Scientist: Which surface of the target, a plasmid stabilization system protein from Planctomycetia, does this minibinder cover?

Target: MSFRLNVTNRARDDITRNASWWAENHSLDEALTWYDSVYDQLNELLAFPESHGLAAENDAFPYELREKLVGGKKRTYRAIFTIEGAEIRVLTIRRAAQRAITPDDA

Starting binder: DEIRYNYLINRAMLEMEVIQKAVENGEEIDLEVLEAALRVLEKIKKKYPDSELVEEMMEYAKELIEEAEEQ

The predicted pose of the binder on its target:
Amino acid sequence: MSFRLNVTNRARDDITRNASWWAENHSLDEALTWYDSVYDQLNELLAFPESHGLAAENDAFPYELREKLVGGKKRTYRAIFTIEGAEIRVLTIRRAAQRAITPDDA
Amino acid sequence: DEIRYNYLINRAMLEMEVIQKAVENGEEIDLEVLEAALRVLEKIKKKYPDSELVEEMMEYAKELIEEAEEQ
Repeated sequence: MSFRLNVTNRARDDITRNASWWAENHSLDEALTWYDSVYDQLNELLAFPESHGLAAENDAFPYELREKLVGGKKRTYRAIFTIEGAEIRVLTIRRAAQRAITPDDA
Repeated sequence: DEIRYNYLINRAMLEMEVIQKAVENGEEIDLEVLEAALRVLEKIKKKYPDSELVEEMMEYAKELIEEAEEQ
């Protein structure tokens, strides 16, 4: 069975907000490059979604959370996702230095 | 598919939002940047001809190009 990717509204908003940060602090070109690489890296989840480790927040949630590092070496982000059947649902994109999310934050 | 559309639209919206913010801050935008943005929007329009968002972004980009050429 093949997986399908669902990038939630929250995750899309997170990506756009962080891309805007790149545009303001670096350049439009770098912002677009970052944006494109994040989506490419999210699409990599389709191959082996269960190969990515559990999120640090996993024990605080009533379902299994996994994470993939995205964005690049200069500024690392966590793509937090869950797998439900054939659906990979990307819940949020956060900087690696941000505090752990809780079910109330999600 | 919906993810490809959302990816392309959100990418275009990001680009146009940055351009709009630069205009609001009184910054000059190279004509080449505006023309490149319009070319991207035209490619999206060919794939998704019914997208009102793409049409609105194209109109805004064309207005900015026209203003830059009149200066």

Colleague: A mostly helical face, where the target's Ala19, Leu28, Leu32, Tyr35 and Tyr39 offer nonpolar packing alongside charged Arg12, Glu24 and Asp36, and a strand contributes Leu5. The binder lays its first helix across it. All structures here, and all verdicts on binding, are computed rather than measured.

Scientist: What does the binder mutation L14M do?

Colleague: The calculation strongly disfavors it. Leu14 rests against the target's Ala19 and Leu32, and with methionine the binder cannot be placed reliably. A longer, more flexible chain may fit this patch less well.

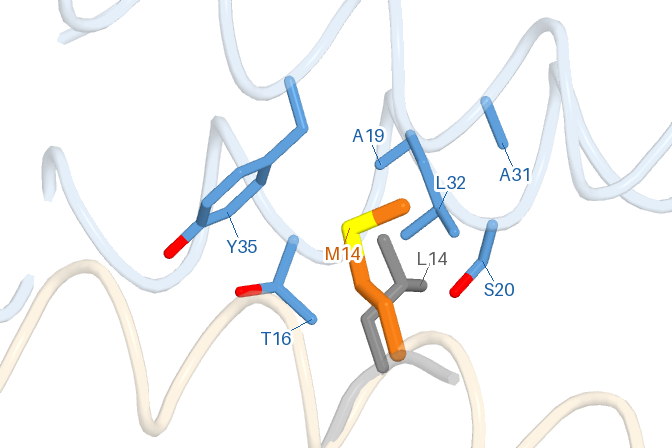
L14M overlaid on the earlier pose, with the old side chain gray, the new one orange, and target residues including Ala19 and Leu32 blue. The close-ups each come from a single predicted structure, whose polar contacts are dashed; the discussion ignores those that don't recur across predictions.

Scientist: And N6Y/E69K?

Colleague: It is predicted to improve binding and becomes the running best. Tyr6 lies against the target's Arg12, as asparagine did, perhaps offering a broader surface. Binder position 69 makes no lasting contact either way. Elsewhere, the binder's Glu17 gains a hydrogen bond to target Ser20, and its Arg11 loses packing against target Asp36. Neither mutation can be credited alone.

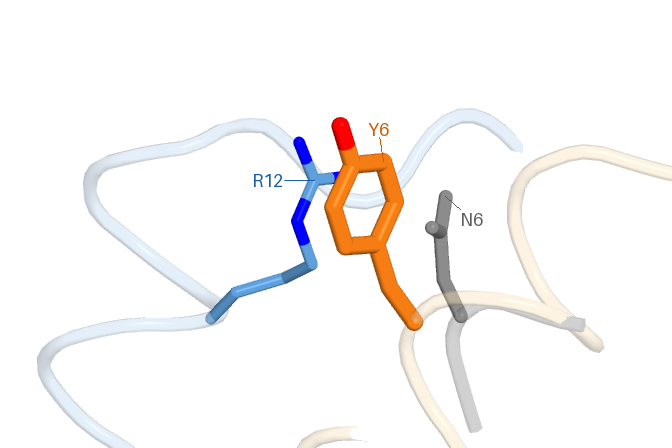
N6Y beside the target's Arg12.

Scientist: Building on that, what about Y6K/L14V?

Colleague: Predicted binding falls sharply, and no dependable complex emerges. Lysine would put a positive charge beside the target's Arg12, while valine would shorten the side chain that reaches target Ala19, Ala31 and Leu32. Either could be responsible.

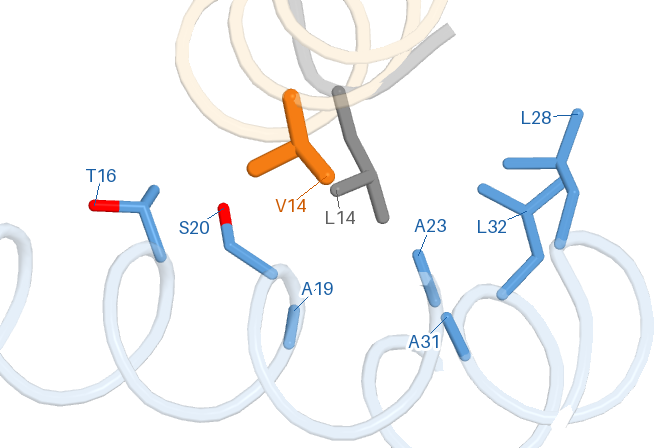
L14V overlaid on the earlier pose, near target Ala19, Ala31 and Leu32.

Scientist: How does N10T/L14A fare?

Colleague: It is heavily disfavored by the calculation. Asn10 had touched the target's Thr16 and Tyr35, but the new contacts are too uncertain to describe. Alanine probably gives up most of Leu14's nonpolar packing, though threonine may contribute to the loss.

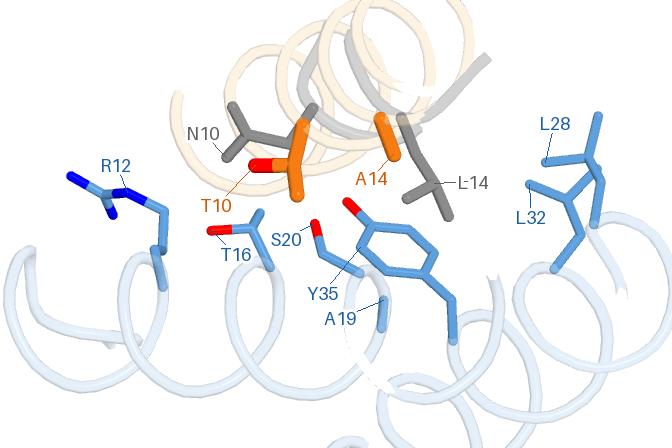
N10T/L14A overlaid on the earlier pose, near target Thr16, Ala19, Leu32 and Tyr35.

Scientist: What about Y6L/L14I?

Colleague: This variant is predicted to impair binding severely, leaving the binder's placement unresolved. It removes the ring beside target Arg12 and reshapes the side chain facing target Leu32. Both replacements are hydrophobic, and the contacts don't reveal which matters.

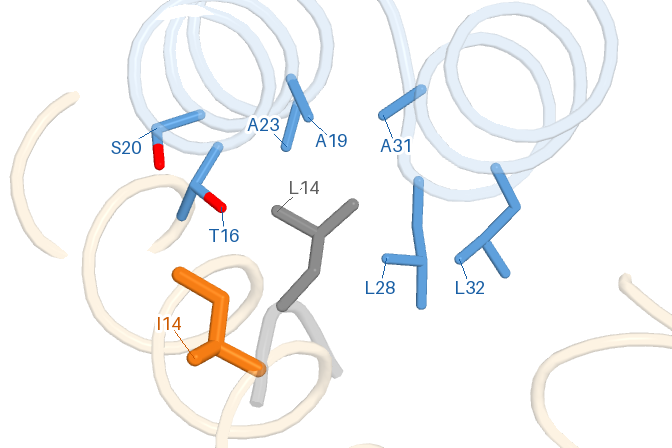
L14I among target Ala19, Ala31 and Leu32.

Scientist: And two histidines, Y6H/Y7H?

Colleague: The calculation disfavors them by a wide margin and finds no convincing arrangement. Besides Tyr6's contact with target Arg12, much is at stake at Tyr7, which nestles against target Tyr35, Asp36 and Tyr39 and hydrogen-bonds to Asp36. Smaller, more polar rings may not cover the same ground.

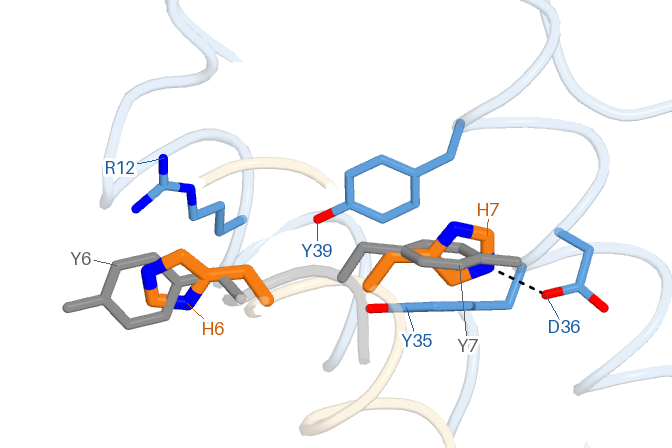
Y6H/Y7H with target Arg12, Tyr35, Asp36 and Tyr39.

Scientist: What happens with R11F/L14I?

Colleague: Binding is predicted to be greatly impaired, with no trustworthy placement. Arg11 lies along the target's Leu32 and Tyr35 and forms a salt bridge with its Asp36. Phenylalanine cannot pair with that charge, a plausible cost, although isoleucine's share is unknown.

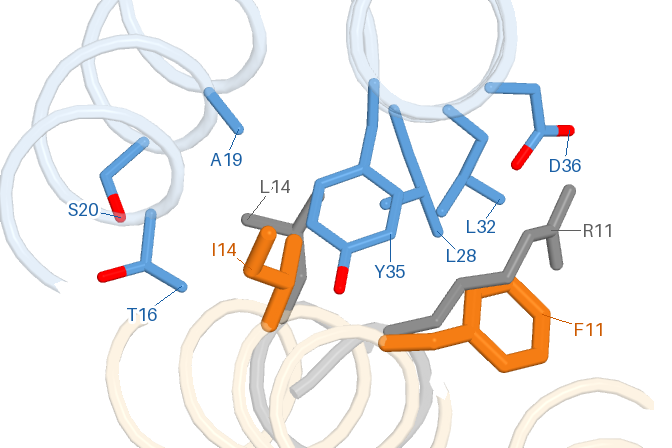
R11F/L14I overlaid on the earlier pose, near target Leu32, Tyr35 and Asp36.

Scientist: And L14V by itself?

Colleague: It is strongly disfavored by the calculation, so valine suffices to unsettle the modelled complex without Y6K. Being one carbon smaller than leucine, it may fall short of the target's Ala19, Ala31 and Leu32.

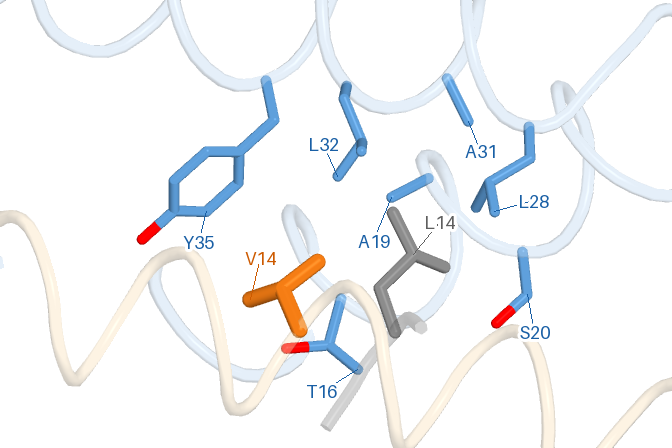
L14V facing target Ala19, Ala31 and Leu32.

Scientist: What does N10G do?

Colleague: The calculation favors it, and it joins N6Y/E69K in the running best. Asparagine pressed against target Thr16 and Tyr35, whereas glycine only grazes Tyr35. Removing the side chain may let the helices settle together, though the contacts don't establish that. The binder's Glu17 also ends up near the target's like-charged Glu24.

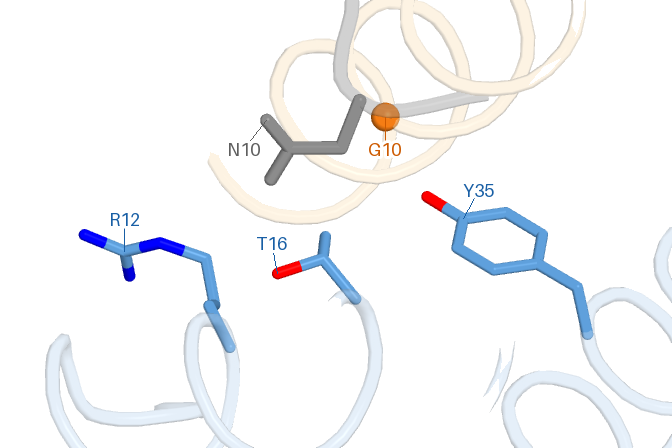
N10G near target Arg12, Thr16 and Tyr35.

Scientist: How about I3R?

Colleague: It is predicted to impair binding greatly. Ile3 makes nonpolar contact with the target's Leu5 and Tyr39, and with arginine the docking becomes uncertain. A long, charged side chain probably suits that patch poorly.

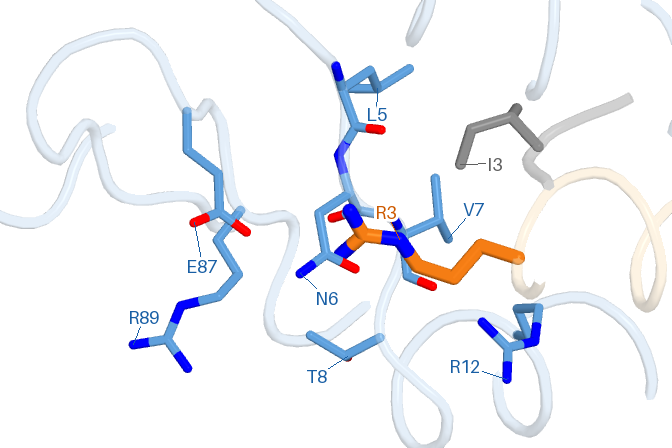
I3R overlaid on the earlier pose, near target Leu5, Asn6 and Arg12.

Scientist: And Y7M/G10V?

Colleague: That pair is sharply disfavored by the calculation and yields no credible complex. Methionine lacks the ring and hydroxyl that Tyr7 presents to target Tyr35, Asp36 and Tyr39. Valine adds branched bulk near target Tyr35. Lost packing, crowding or both could explain it.

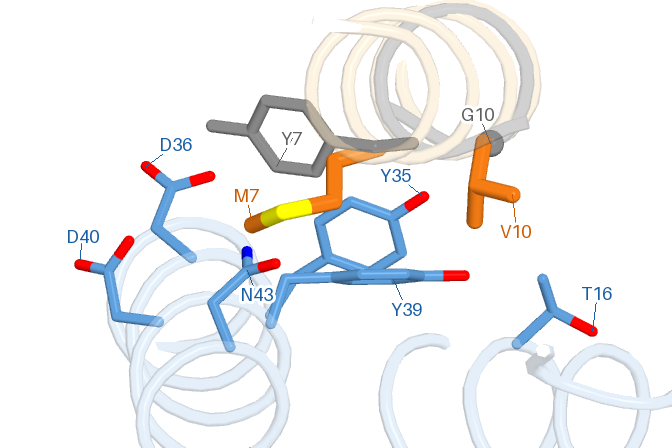
Y7M/G10V overlaid on the earlier pose, near target Thr16, Tyr35, Asp36 and Tyr39.

Scientist: What about E15Y/E17S?

Colleague: Predicted binding improves greatly, and both mutations enter the running best. Glu15 touched only target Leu32, while Tyr15 covers both Leu28 and Leu32. Glu17 hydrogen-bonded to target Ser20, while Ser17 touches and hydrogen-bonds to target Glu24, removing a close pair of negative charges. Better nonpolar coverage and less repulsion may both help.

Nearby, binder Leu14 trades target Ala31 for Ser20 and Tyr35, binder Arg11 regains packing against target Asp36, and binder Lys21 loses its salt bridge to target Glu24.

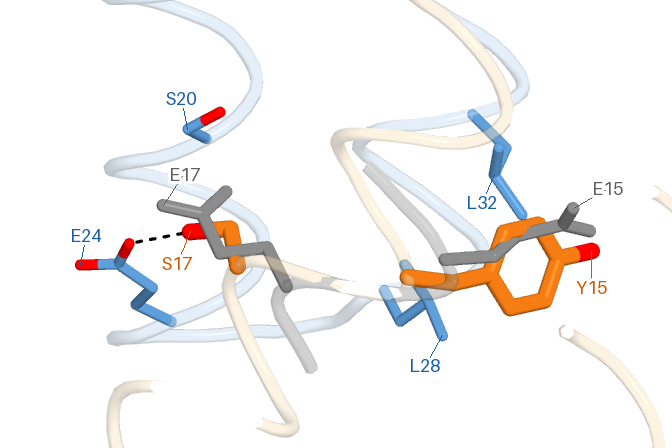
E15Y/E17S with target Ser20, Glu24, Leu28 and Leu32.

Scientist: From there, how does R11S/V18Y fare?

Colleague: The calculation disfavors it strongly. Serine merely brushes target Leu32 and Tyr35, losing arginine's salt bridge to Asp36. Tyr18 keeps valine's contact with target Leu28 but not Ala23, and binder Ser17 lets go of target Glu24. Losing Arg11 looks costly, though the bulkier Tyr18 could also disturb the fit.

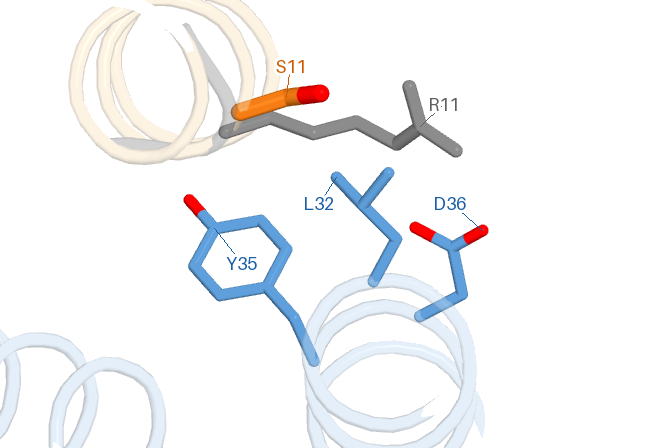
R11S opposite target Leu32, Tyr35 and Asp36.

Scientist: And Q20R/V40A?

Colleague: Predicted binding is essentially unchanged, so the running best stays. Neither binder position has a persistent target contact before or after, which probably explains the indifference.

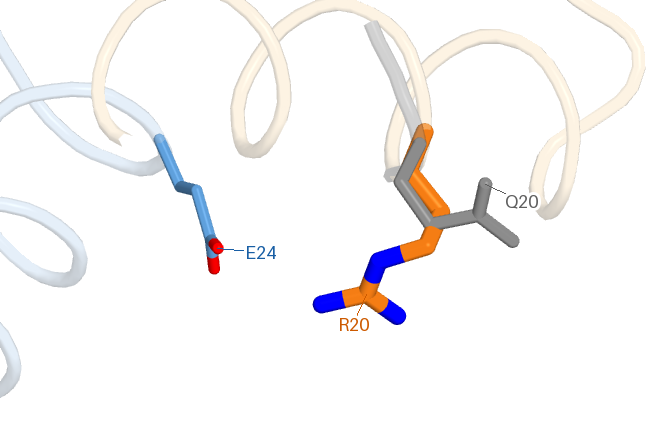
Q20R with the target's Glu24.

Scientist: What does L14I do alone?

Colleague: It comes out about even in the calculation and is not carried forward. Isoleucine keeps target Ala19, Leu32 and Tyr35 but drops Ser20. Packing also lapses between binder Arg11 and target Asp36, and between binder Val18 and target Leu28. The earlier losses involving L14I may therefore reflect its partner mutations, or a less forgiving interface at that stage.

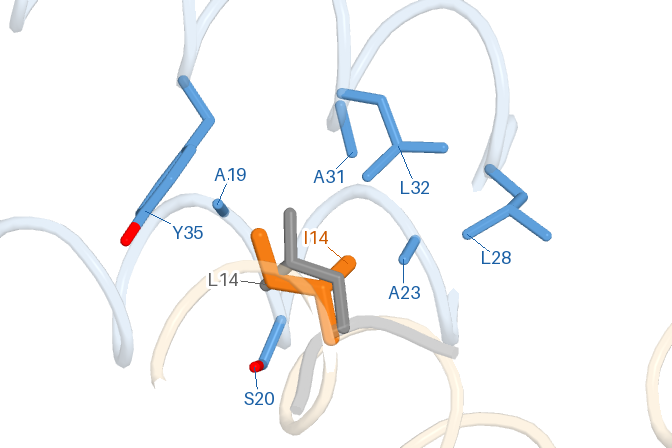
L14I among target Ala19, Ser20, Leu32 and Tyr35.

Scientist: How about L14M/K21D?

Colleague: This is predicted to impair binding. Met14 still occupies the nonpolar patch, exchanging target Ser20 for Ala31. Lys21 had touched target Glu24 and hydrogen-bonded to Asn25, whereas aspartate loses that bond and sets a negative charge beside Glu24. Binder Arg11 also loses its backbone hydrogen bond with target Tyr35. Repulsion is a plausible cause, but methionine was disfavored alone earlier and may contribute.

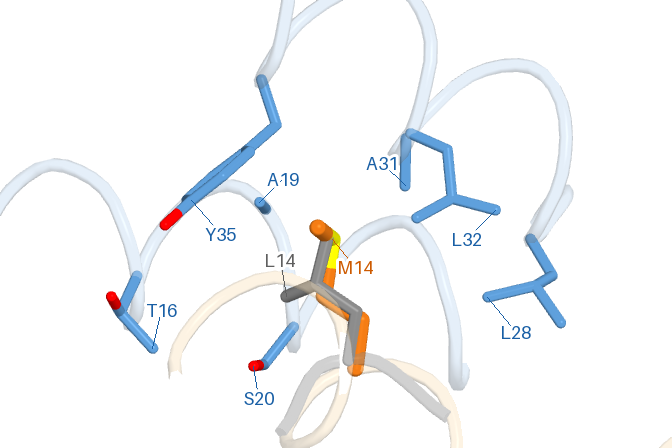
L14M among target Ala19, Ala31, Leu32 and Tyr35.

Scientist: And Y6E?

Colleague: It is disfavored by the calculation, even though glutamate stays against target Arg12 and adds a salt bridge. Binder Leu14 shifts from target Ser20 and Tyr35 to Ala31, and binder Ser17 loses its hydrogen bond to target Glu24. The charge pair may not repay the loss of the ring and those shifts.

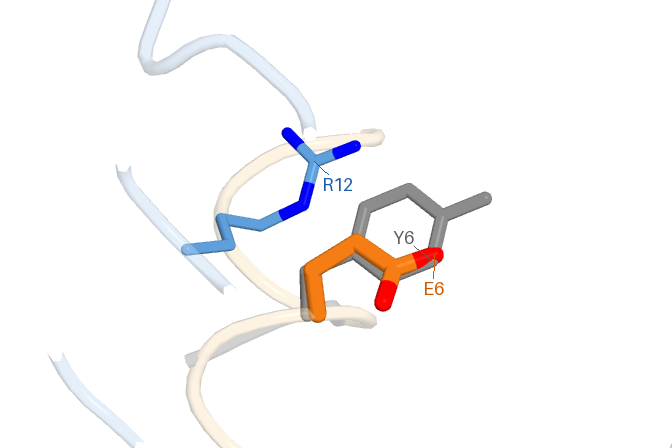
Y6E beside the target's Arg12.

Scientist: What happens with Y7F/G10E?

Colleague: Predicted binding is badly impaired, and the binder has no well-defined position. Phenylalanine keeps Tyr7's ring but lacks the hydroxyl for bonding to target Asp36. Glutamate adds bulk and charge where glycine skimmed target Thr16 and Tyr35. Their effects can't be separated.

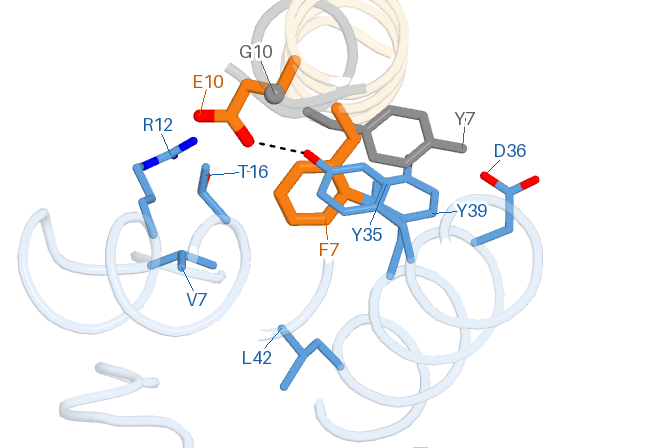
Y7F/G10E with target Thr16, Tyr35, Asp36 and Tyr39.

Scientist: Which design is best overall?

Colleague: The one carrying N6Y/N10G/E15Y/E17S/E69K. It is predicted to bind far better than the start, and its interface is modelled with confidence.

Final binder: DEIRYYYLIGRAMLYMSVIQKAVENGEEIDLEVLEAALRVLEKIKKKYPDSELVEEMMEYAKELIEEAKEQ

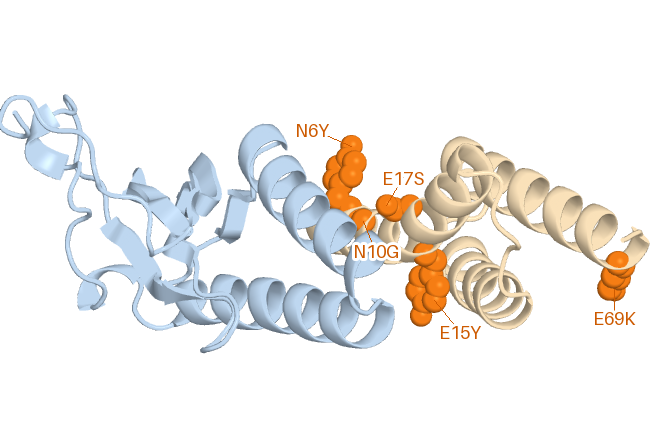
The final complex, with the target pale blue, the binder pale orange, and side chains that differ from the start as orange spheres.

Scientist: So what does this target want from a binder?

Colleague: The predictions favor one helix with a nonpolar center and matched polar edges. Binder Leu14 fills the patch around target Ala19, Leu32 and Tyr35, with isoleucine tolerated in the final setting. Binder Tyr15 and Val18 extend the coverage over target Leu28, and binder Ile3 meets target Leu5. The binder's Tyr7 and Arg11 combine packing with polar bonds to target Asp36, although both were only replaced alongside other mutations.

The favored design also has glycine at position 10, a tyrosine at 6 against target Arg12, and Ser17 and Lys21 bonding to target Glu24 and Asn25, respectively. The predictions argue against arginine at binder position 3, glutamate at 6, and smaller side chains or methionine at 14. More tentatively, they discourage bulk at 10 and negative charge near the target's Glu24.